The target is lactoylglutathione lyase from Pseudoalteromonas, an enzyme of methylglyoxal detoxification. The sequence shown may be a single domain of it.

Target sequence: MQVDDIRVFIPCKNYEQSQCFYKALGFKIEDASNDLCVCTFGECTFFLQRYYNKTFAENLMLQLCVLNIDEAYELISNLNGFDIRFEGIKQEPWGSVIYLWGPSGELWHVTELN

The site is a stretch of β-strands with their adjoining loops, and the binder facing it is a minibinder of 93 residues.

Starting binder sequence: SDIRVDLEVIDNDDDTVTVTVTVTVGGVTRTVTATLDKEKARRGESPVISFNITLPPSVVIPEIIVIRLRKGNVVVDIFISPERFVLVIFRLR

Backbone model:
């Protein structure tokens, strides 16, 4: 088996709100169906679903690798009108991390790797 | 219904790549083409083409169909929905 890609499905409590949130983070949003869209930034892709399961959404843990954590923090800290929360930059052995909970509870480790 | 997809890649001598995707659903064929610029692709540009496909009423797409085609460093993602909407994302890796 030769792996080509891994793509995550994020279930959304409010599908349209999640689309707006990821667009504000800088992802390009393209509808694939009435119930599925593709979020793209460069070679990174993942899916948002018009489907919500609290257990699935709130137990997702994803790493978003960024080139500059301070720029990421500036962007995230200036987001308004979304049902999100985040913590300040934390230093870990592998890099600088912002913990970011998306609108459906999905946890992102926004990370500048050492 | 039978679904067939085909990918043709032409590497141009001006740092661009012409990519042609042919989608056949229930005997109906549509062709789309994008030209990818290697420099813009390095900056994360990925052309997107979408269209509705008119199919006979007897052709049913019960669930979204997700297809990835690869030829060399060209990757194409194709989504064919029950609403008969087709989304094509072109990437140069």
């Amino acid at each position: 088996m030769q792996v080509d890609d891994i793509r995550v499905f994020i279930p959304c409590k409010n599908y349209e709100q999640s689309q707006c949130f990821y667009k504000a983070l800088g992802f390009k949003i393209e509808d694939a169906s009435n119930d599925l869209c593709v979020c793209t930034f460069g070679e990174c892709t993942f899916f948002l679903q018009r489907y919500y399961n609290k257990t699935f959404a709130e137990n997702l843990m994803l790493q978003l690798c960024v080139l500059n954590i301070d720029e990421a923090y500036e962007l995230i800290s200036n987001l308004n009108g979304f049902d999100i929360r985040f913590e300040g930059i934390k230093q870990e052995p592998w890099g600088s991390v912002i913990y970011l909970w998306g609108p459906s509870g999905e946890l992102w480790h926004v990370t500048e790797l050492n | 219904s039978d679904i067939r997809v085909d990918l043709e890649v032409i590497d141009n001598d001006d740092d661009t790549v012409t990519v042609t995707v042919t989608v056949t659903v229930g005997g109906v064929t549509r062709t789309v083409t994008a030209t990818l610029d290697k420099e813009k692709a390095r900056r994360g540009e990925s052309p997107v083409i979408s269209f509705n496909i008119t199919l006979p009423p007897s052709v049913v797409i019960p669930e979204i169909i997700v297809i990835r085609l690869r030829k060399g460093n060209v990757v194409v993602d194709i989504f064919i929905s029950p609403e008969r909407f087709v989304l094509v994302i072109f990437r140069l890796r």

The target's strands present a nonpolar patch made of F9, A32, L36, V38 and F47, along with the polar K28, E30, D31, S33, T40 and T45. Its loops add the charged D4, D5 and R7, as well as N34 and G42.

All structures and binding outcomes here are computed predictions, not measurements. Each trial makes one or more substitutions in the baseline, the best design so far, and they are carried forward only if the variant ranks higher.

Q: Binder G44 grazes target G42, while binder R70 and D77 form salt bridges with target D4 and R7, respectively. Would you expect G44→Y + R70→I + D77→T to help this binder engage the target?

A: No, it is predicted to hinder engagement severely, and the starting design remains the baseline. The variant cannot be placed reliably on the target. Losing the charged partners of D4 and R7 is a likely cause, though the substitutions are not separated here.

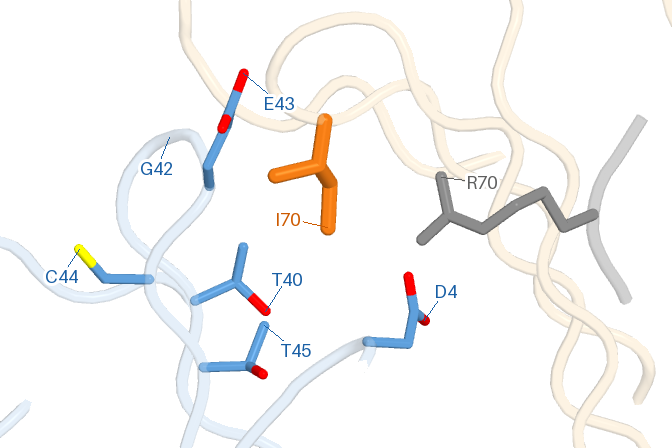
R70→I, overlaid on the baseline's pose near target D4, E43 and T45, with the old side chain gray, the new one orange and target residues blue. Dashes in these pictures mark polar contacts in a single prediction; a bond that most other predictions lack is treated as absent in the text.

Q: Binder E83 sits in a loop and rests against target N34. What's the binding outcome of E83→D?

A: A predicted reduction, with the binder's position left uncertain. Aspartate keeps the negative charge but is one methylene shorter, which suggests that reach toward N34 matters.

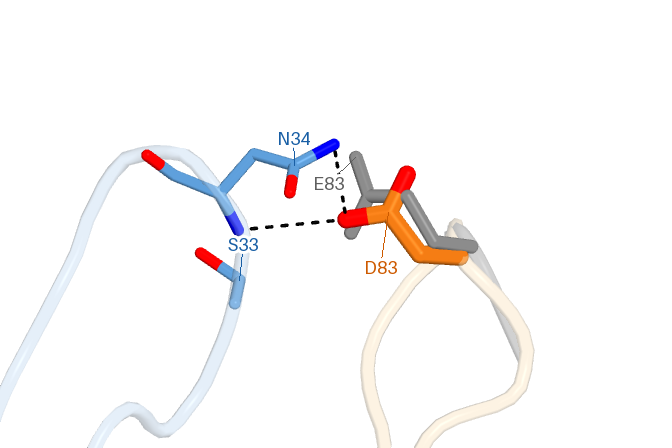
E83→D beside target S33 and N34.

Q: Binder R70, on strand 5, pairs with target D4. Relative to the baseline, would R70→E be expected to raise or lower binding?

A: Lower it, most likely, and by a wide predicted margin. No dependable arrangement of the complex emerges. The charge reversal probably turns attraction to D4 into repulsion in an already acidic part of the target.

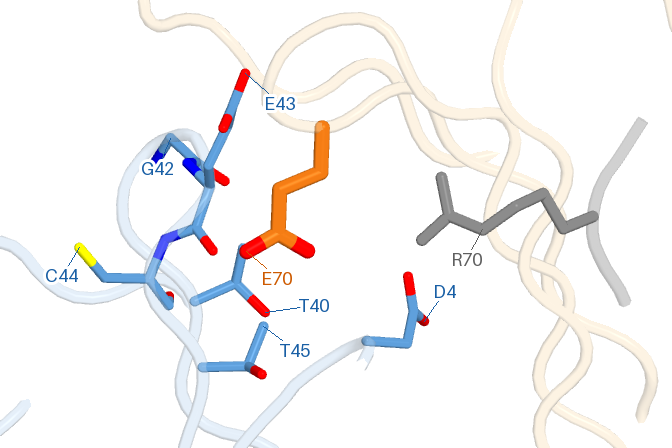
R70→E, overlaid on the baseline's pose near target D4, E43 and T45.

Q: Binder V66, also on strand 5, only brushes target R7. Would you expect V66→M to help engagement?

A: Yes, it is predicted to help, and M66 joins the baseline. The methionine lies against target F9. Its longer, flexible side chain seems to reach a nonpolar surface that valine falls short of.

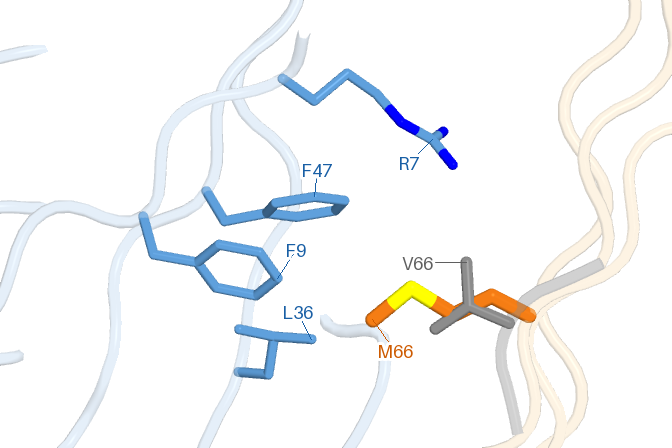
V66→M among target R7, F9, L36 and F47.

Q: Binder R68, on strand 5, forms salt bridges with target D4 and D5 but also sits near the positive target R7. What's the binding outcome of R68→E?

A: A large predicted reduction, so the baseline keeps R68. The glutamate pairs with target R7 but lies close to the negative D4. Elsewhere, binder R91 comes near target R7, and binder R93 gains a salt bridge with target E43. The new pairings apparently cannot repay the loss of the aspartate bridges and the added repulsion.

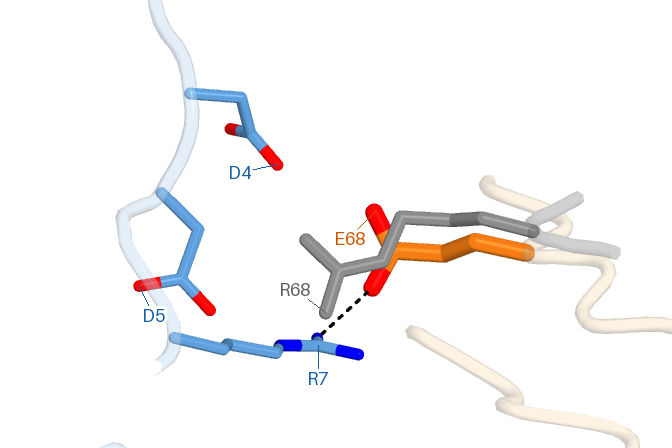
R68→E with target D4, D5 and R7.

Q: Binder S81, on strand 6, sits against target S33. Would S81→Q be expected to raise or lower binding?

A: Lower it sharply, according to the prediction, which gives no trustworthy placement for the binder. Serine may fit a tight space beside S33 that cannot hold glutamine.

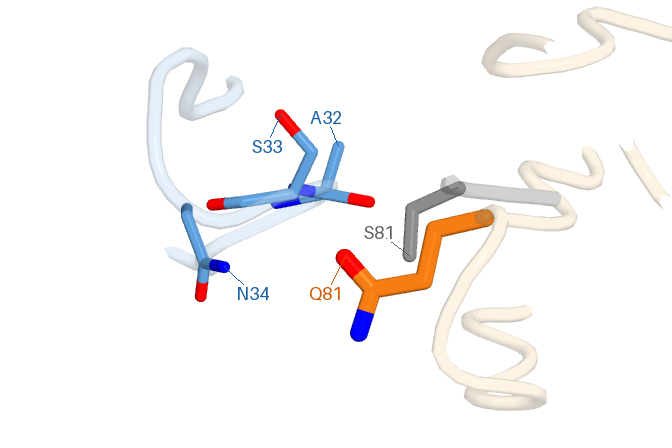
S81→Q beside target A32, S33 and N34.

Q: Binder loop residue S46 now lightly touches target K28 and G42, loop residue I64 meets target A32, and M66 meets target F9. Would you expect S46→E + I64→L + M66→I to help?

A: No, it should hinder engagement in the modelled complex, and none of these substitutions is kept. E46 makes a backbone hydrogen bond to target K28 and L64 contacts target A32 and L36, but I66 only skims target R7 and F9. The weakened F9 contact is a plausible cause, since isoleucine is β-branched like the earlier valine, but this trial does not isolate it.

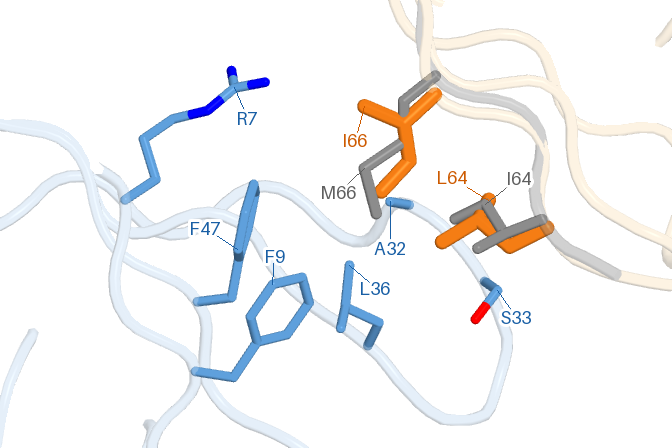
I64→L + M66→I near target R7, F9, A32 and L36.

Q: Binder S46 lies at the edge of target K28 and G42, D77 pairs with target R7, and E83 hydrogen-bonds to the backbone of target N34. What's the binding outcome of S46→L + D77→Q + E83→H?

A: A steep predicted reduction, with no reliable contacts to examine. Glutamine cannot supply the charge that pairs with R7, and histidine may not reproduce the N34 contact. Any of the substitutions could contribute.

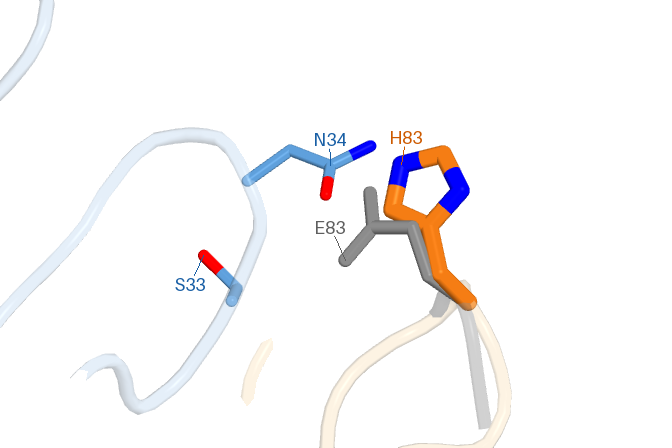
E83→H, overlaid on the baseline's pose beside target S33 and N34.

Q: Binder I89, on strand 7, contacts target V38. Relative to the baseline, would I89→F be expected to raise or lower binding?

A: Neither; predicted binding is about the same, and I89 stays. The ring keeps the V38 contact and also reaches target E30 and T40. Touching more of the target brings no evident gain, perhaps because the added neighbours are polar.

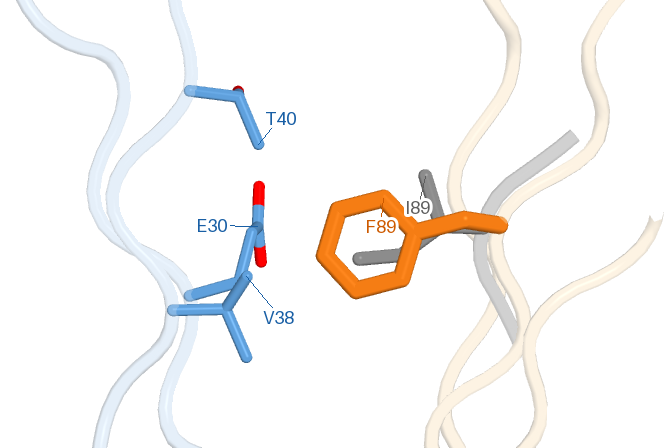
I89→F with target E30, V38 and T40.

Q: Binder F79, on strand 6, nestles against target A32, V38 and F47. Would you expect F79→V to help engagement?

A: No, it is predicted to hinder engagement greatly, and the binder has no well-defined place on the target. Valine is nonpolar too, but probably too small to cover the patch that the ring spans.

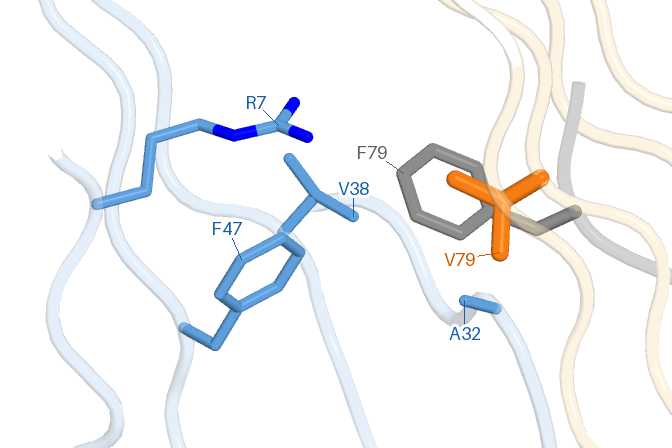
F79→V among target R7, A32, V38 and F47.

Q: Binder R68 bridges target D4 and D5, E83 bonds to target N34, and R91 on strand 7 grazes target T40, G42 and T45. What's the binding outcome of R68→Q + E83→A + R91→V?

A: A large reduction in predicted binding, with the geometry unresolved. The likely costs are the salt bridges at 68 and the N34 contact at 83, in keeping with the single substitutions there. The share due to R91→V is unknown.

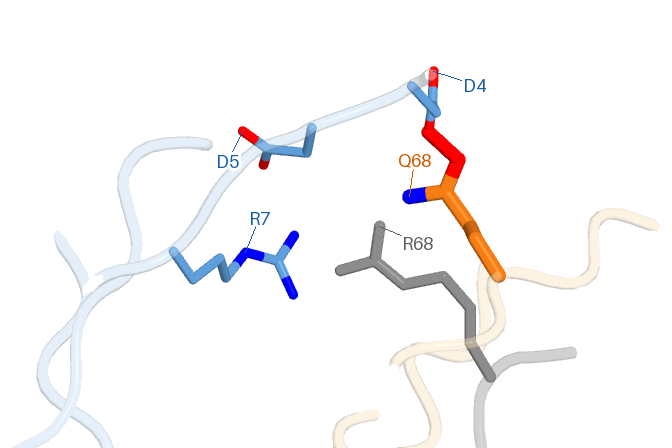
R68→Q with target D4, D5 and R7.

Q: Binder R68 and R70 both pair with target D4, R68 also pairs with D5, and E83 meets target N34. Would R68→Y + R70→H + E83→H be expected to raise or lower binding?

A: Lower it, most likely, and the computed drop is large. The new contacts are too uncertain to describe. Tyrosine is neutral and histidine mostly so, which would leave the target's aspartates short of positive partners, and the change at 83 may add to the loss.

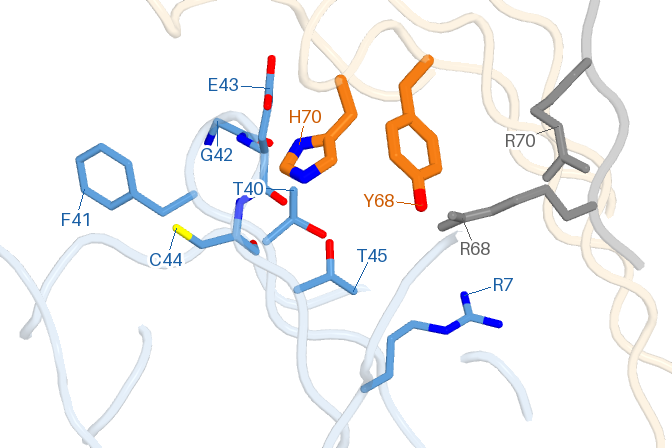
R68→Y + R70→H, overlaid on the baseline's pose near target R7, T40, E43 and T45.

Q: Binder M66 leans on target F9. Would you expect M66→H to help this binder engage the target?

A: No, predicted engagement is much poorer, and no clear binding arrangement appears. A rigid, polar ring seems a poor match for this surface. Taken with valine and isoleucine, it suggests that position 66 needs both reach and nonpolar character.

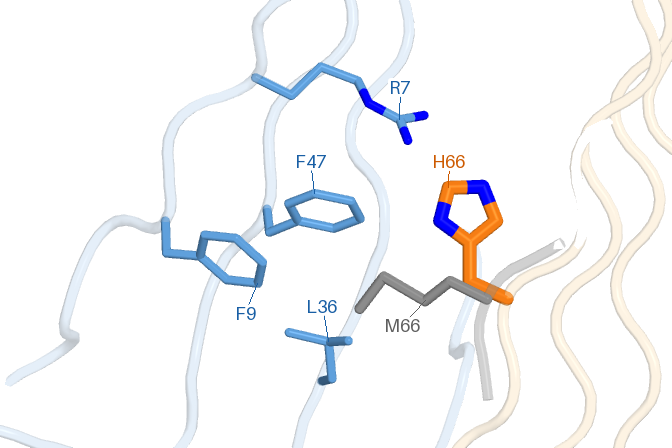
M66→H among target R7, F9, L36 and F47.

Q: Binder I64 touches target A32, E83 bonds to target N34, and L87 on strand 7 lies against target E30 and A32. What's the binding outcome of I64→K + E83→M + L87→M?

A: A marked predicted reduction, without a reliable model of the interface. Lysine would bring a charge to the nonpolar patch, and methionine at 83 would give up glutamate's hydrogen bonding. Either might be responsible, and L87→M cannot be judged separately.

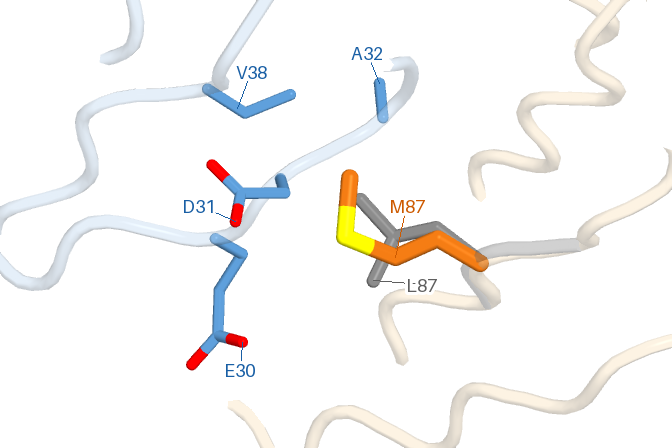
L87→M, overlaid on the baseline's pose near target E30, D31, A32 and V38.

Q: Binder I64 reaches from its loop to target A32. Relative to the baseline, would I64→S alone be expected to raise or lower binding?

A: Lower it, by a large predicted amount. The serine loses A32 and makes only faint contact with target S33. Nonpolar bulk appears to be needed over this edge of the patch.

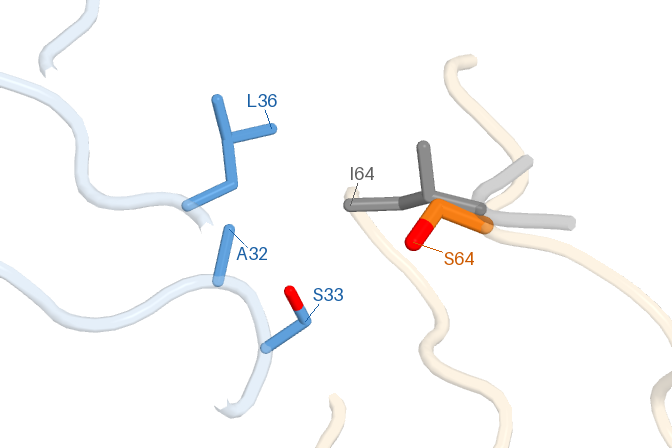
I64→S near target A32, S33 and L36.

Q: Binder I64 contacts target A32, R68 pairs with target D4 and D5, and I89 contacts target V38. Would you expect I64→M + R68→Q + I89→T to help?

A: No, it is expected to hinder engagement badly, and the binder's placement is in doubt. Every variant lacking R68 ranks far lower, so its lost charge is a reasonable suspect, though altered packing at 64 and 89 may also count.

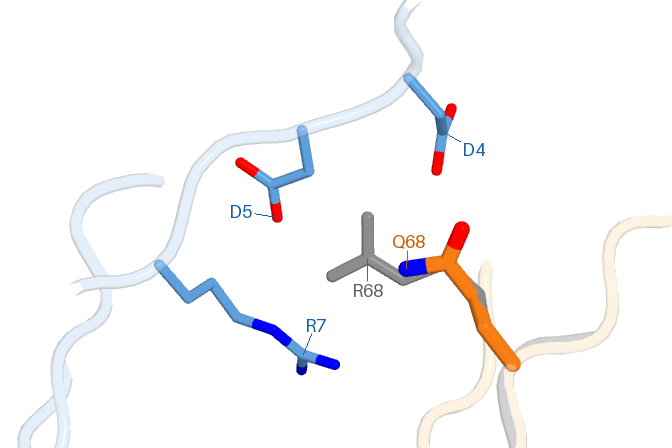
R68→Q, overlaid on the baseline's pose with target D4, D5 and R7.

Q: Binder V48, on strand 4, rests against target E30. What's the binding outcome of V48→S?

A: A predicted improvement, and S48 joins M66 in the baseline. The serine hydrogen-bonds to target K28 and E30. A hydroxyl can both donate and accept hydrogen bonds, so it probably suits these charged neighbours better than valine's methyl groups do.

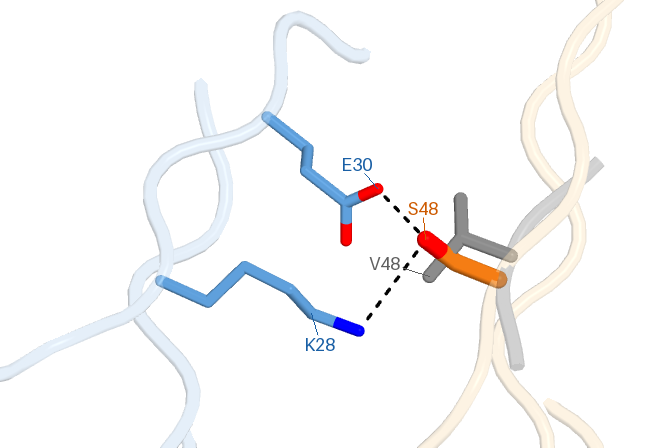
V48→S with target K28 and E30.

Q: In this baseline, binder S46 makes a backbone hydrogen bond to target K28, F85 on strand 7 skims target D31 and A32, and I89 contacts target V38. Would S46→I + F85→K + I89→L be expected to raise or lower binding?

A: Raise it, according to the prediction, and all three substitutions are carried forward. I46 keeps the backbone bond and adds contact with target T40 and G42. K85 hydrogen-bonds to the backbone of target D31, while L89 sits only loosely by target E30, V38 and T40. The gain plausibly comes from position 46 or 85, but no single substitution can be credited.

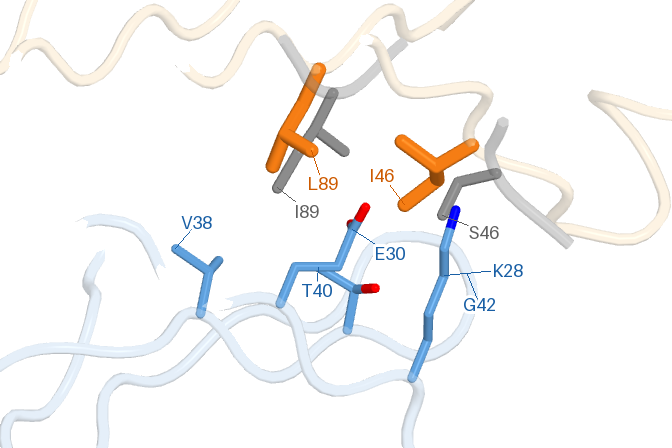
S46→I + I89→L near target K28, E30, V38, T40 and G42.

The best design overall carries S46→I + V48→S + V66→M + F85→K + I89→L. It ranks far above the start, and its interface is predicted with confidence.

Final binder sequence: SDIRVDLEVIDNDDDTVTVTVTVTVGGVTRTVTATLDKEKARRGEIPSISFNITLPPSVVIPEIIMIRLRKGNVVVDIFISPERKVLVLFRLR

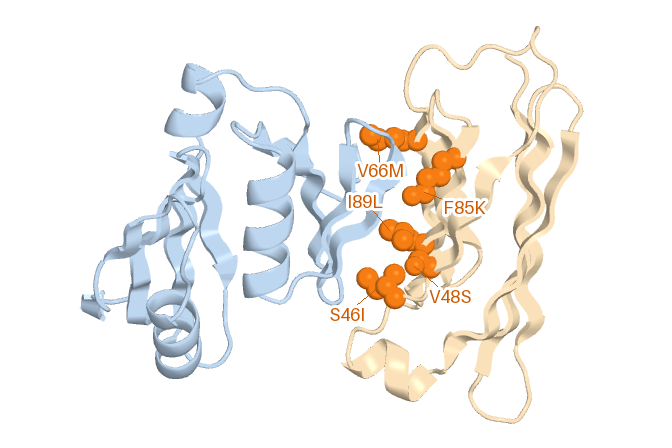
The whole final complex, with the target pale blue, the binder pale orange and the side chains that differ from the start as orange spheres.

The predictions favor a binder that covers the target's nonpolar patch with side chains large enough to reach it. That means an aromatic F79 over target A32, V38 and F47, a flexible M66 against target F9 and F47, and aliphatic I64 and L87 by target A32. Beside the patch they favor matched charges, with binder R68 and R70 facing the target's D4 and D5 loop. Binder D77 pairs with target R7 and binder R93 with target D4, though neither is tested alone.

On the polar rim, the predictions favor a small hydrogen-bonding S48 by target K28 and E30, a small S81 by target S33, and the full length of E83 at target N34. Binder I46 and K85 are supported only as part of a group, and position 89 accepts more than one large nonpolar side chain. The changes to avoid, by these predictions, are reversing or removing the positive charges at 68 and 70, shrinking 64, 79 or 83, enlarging 81, and putting a polar or β-branched residue at 66.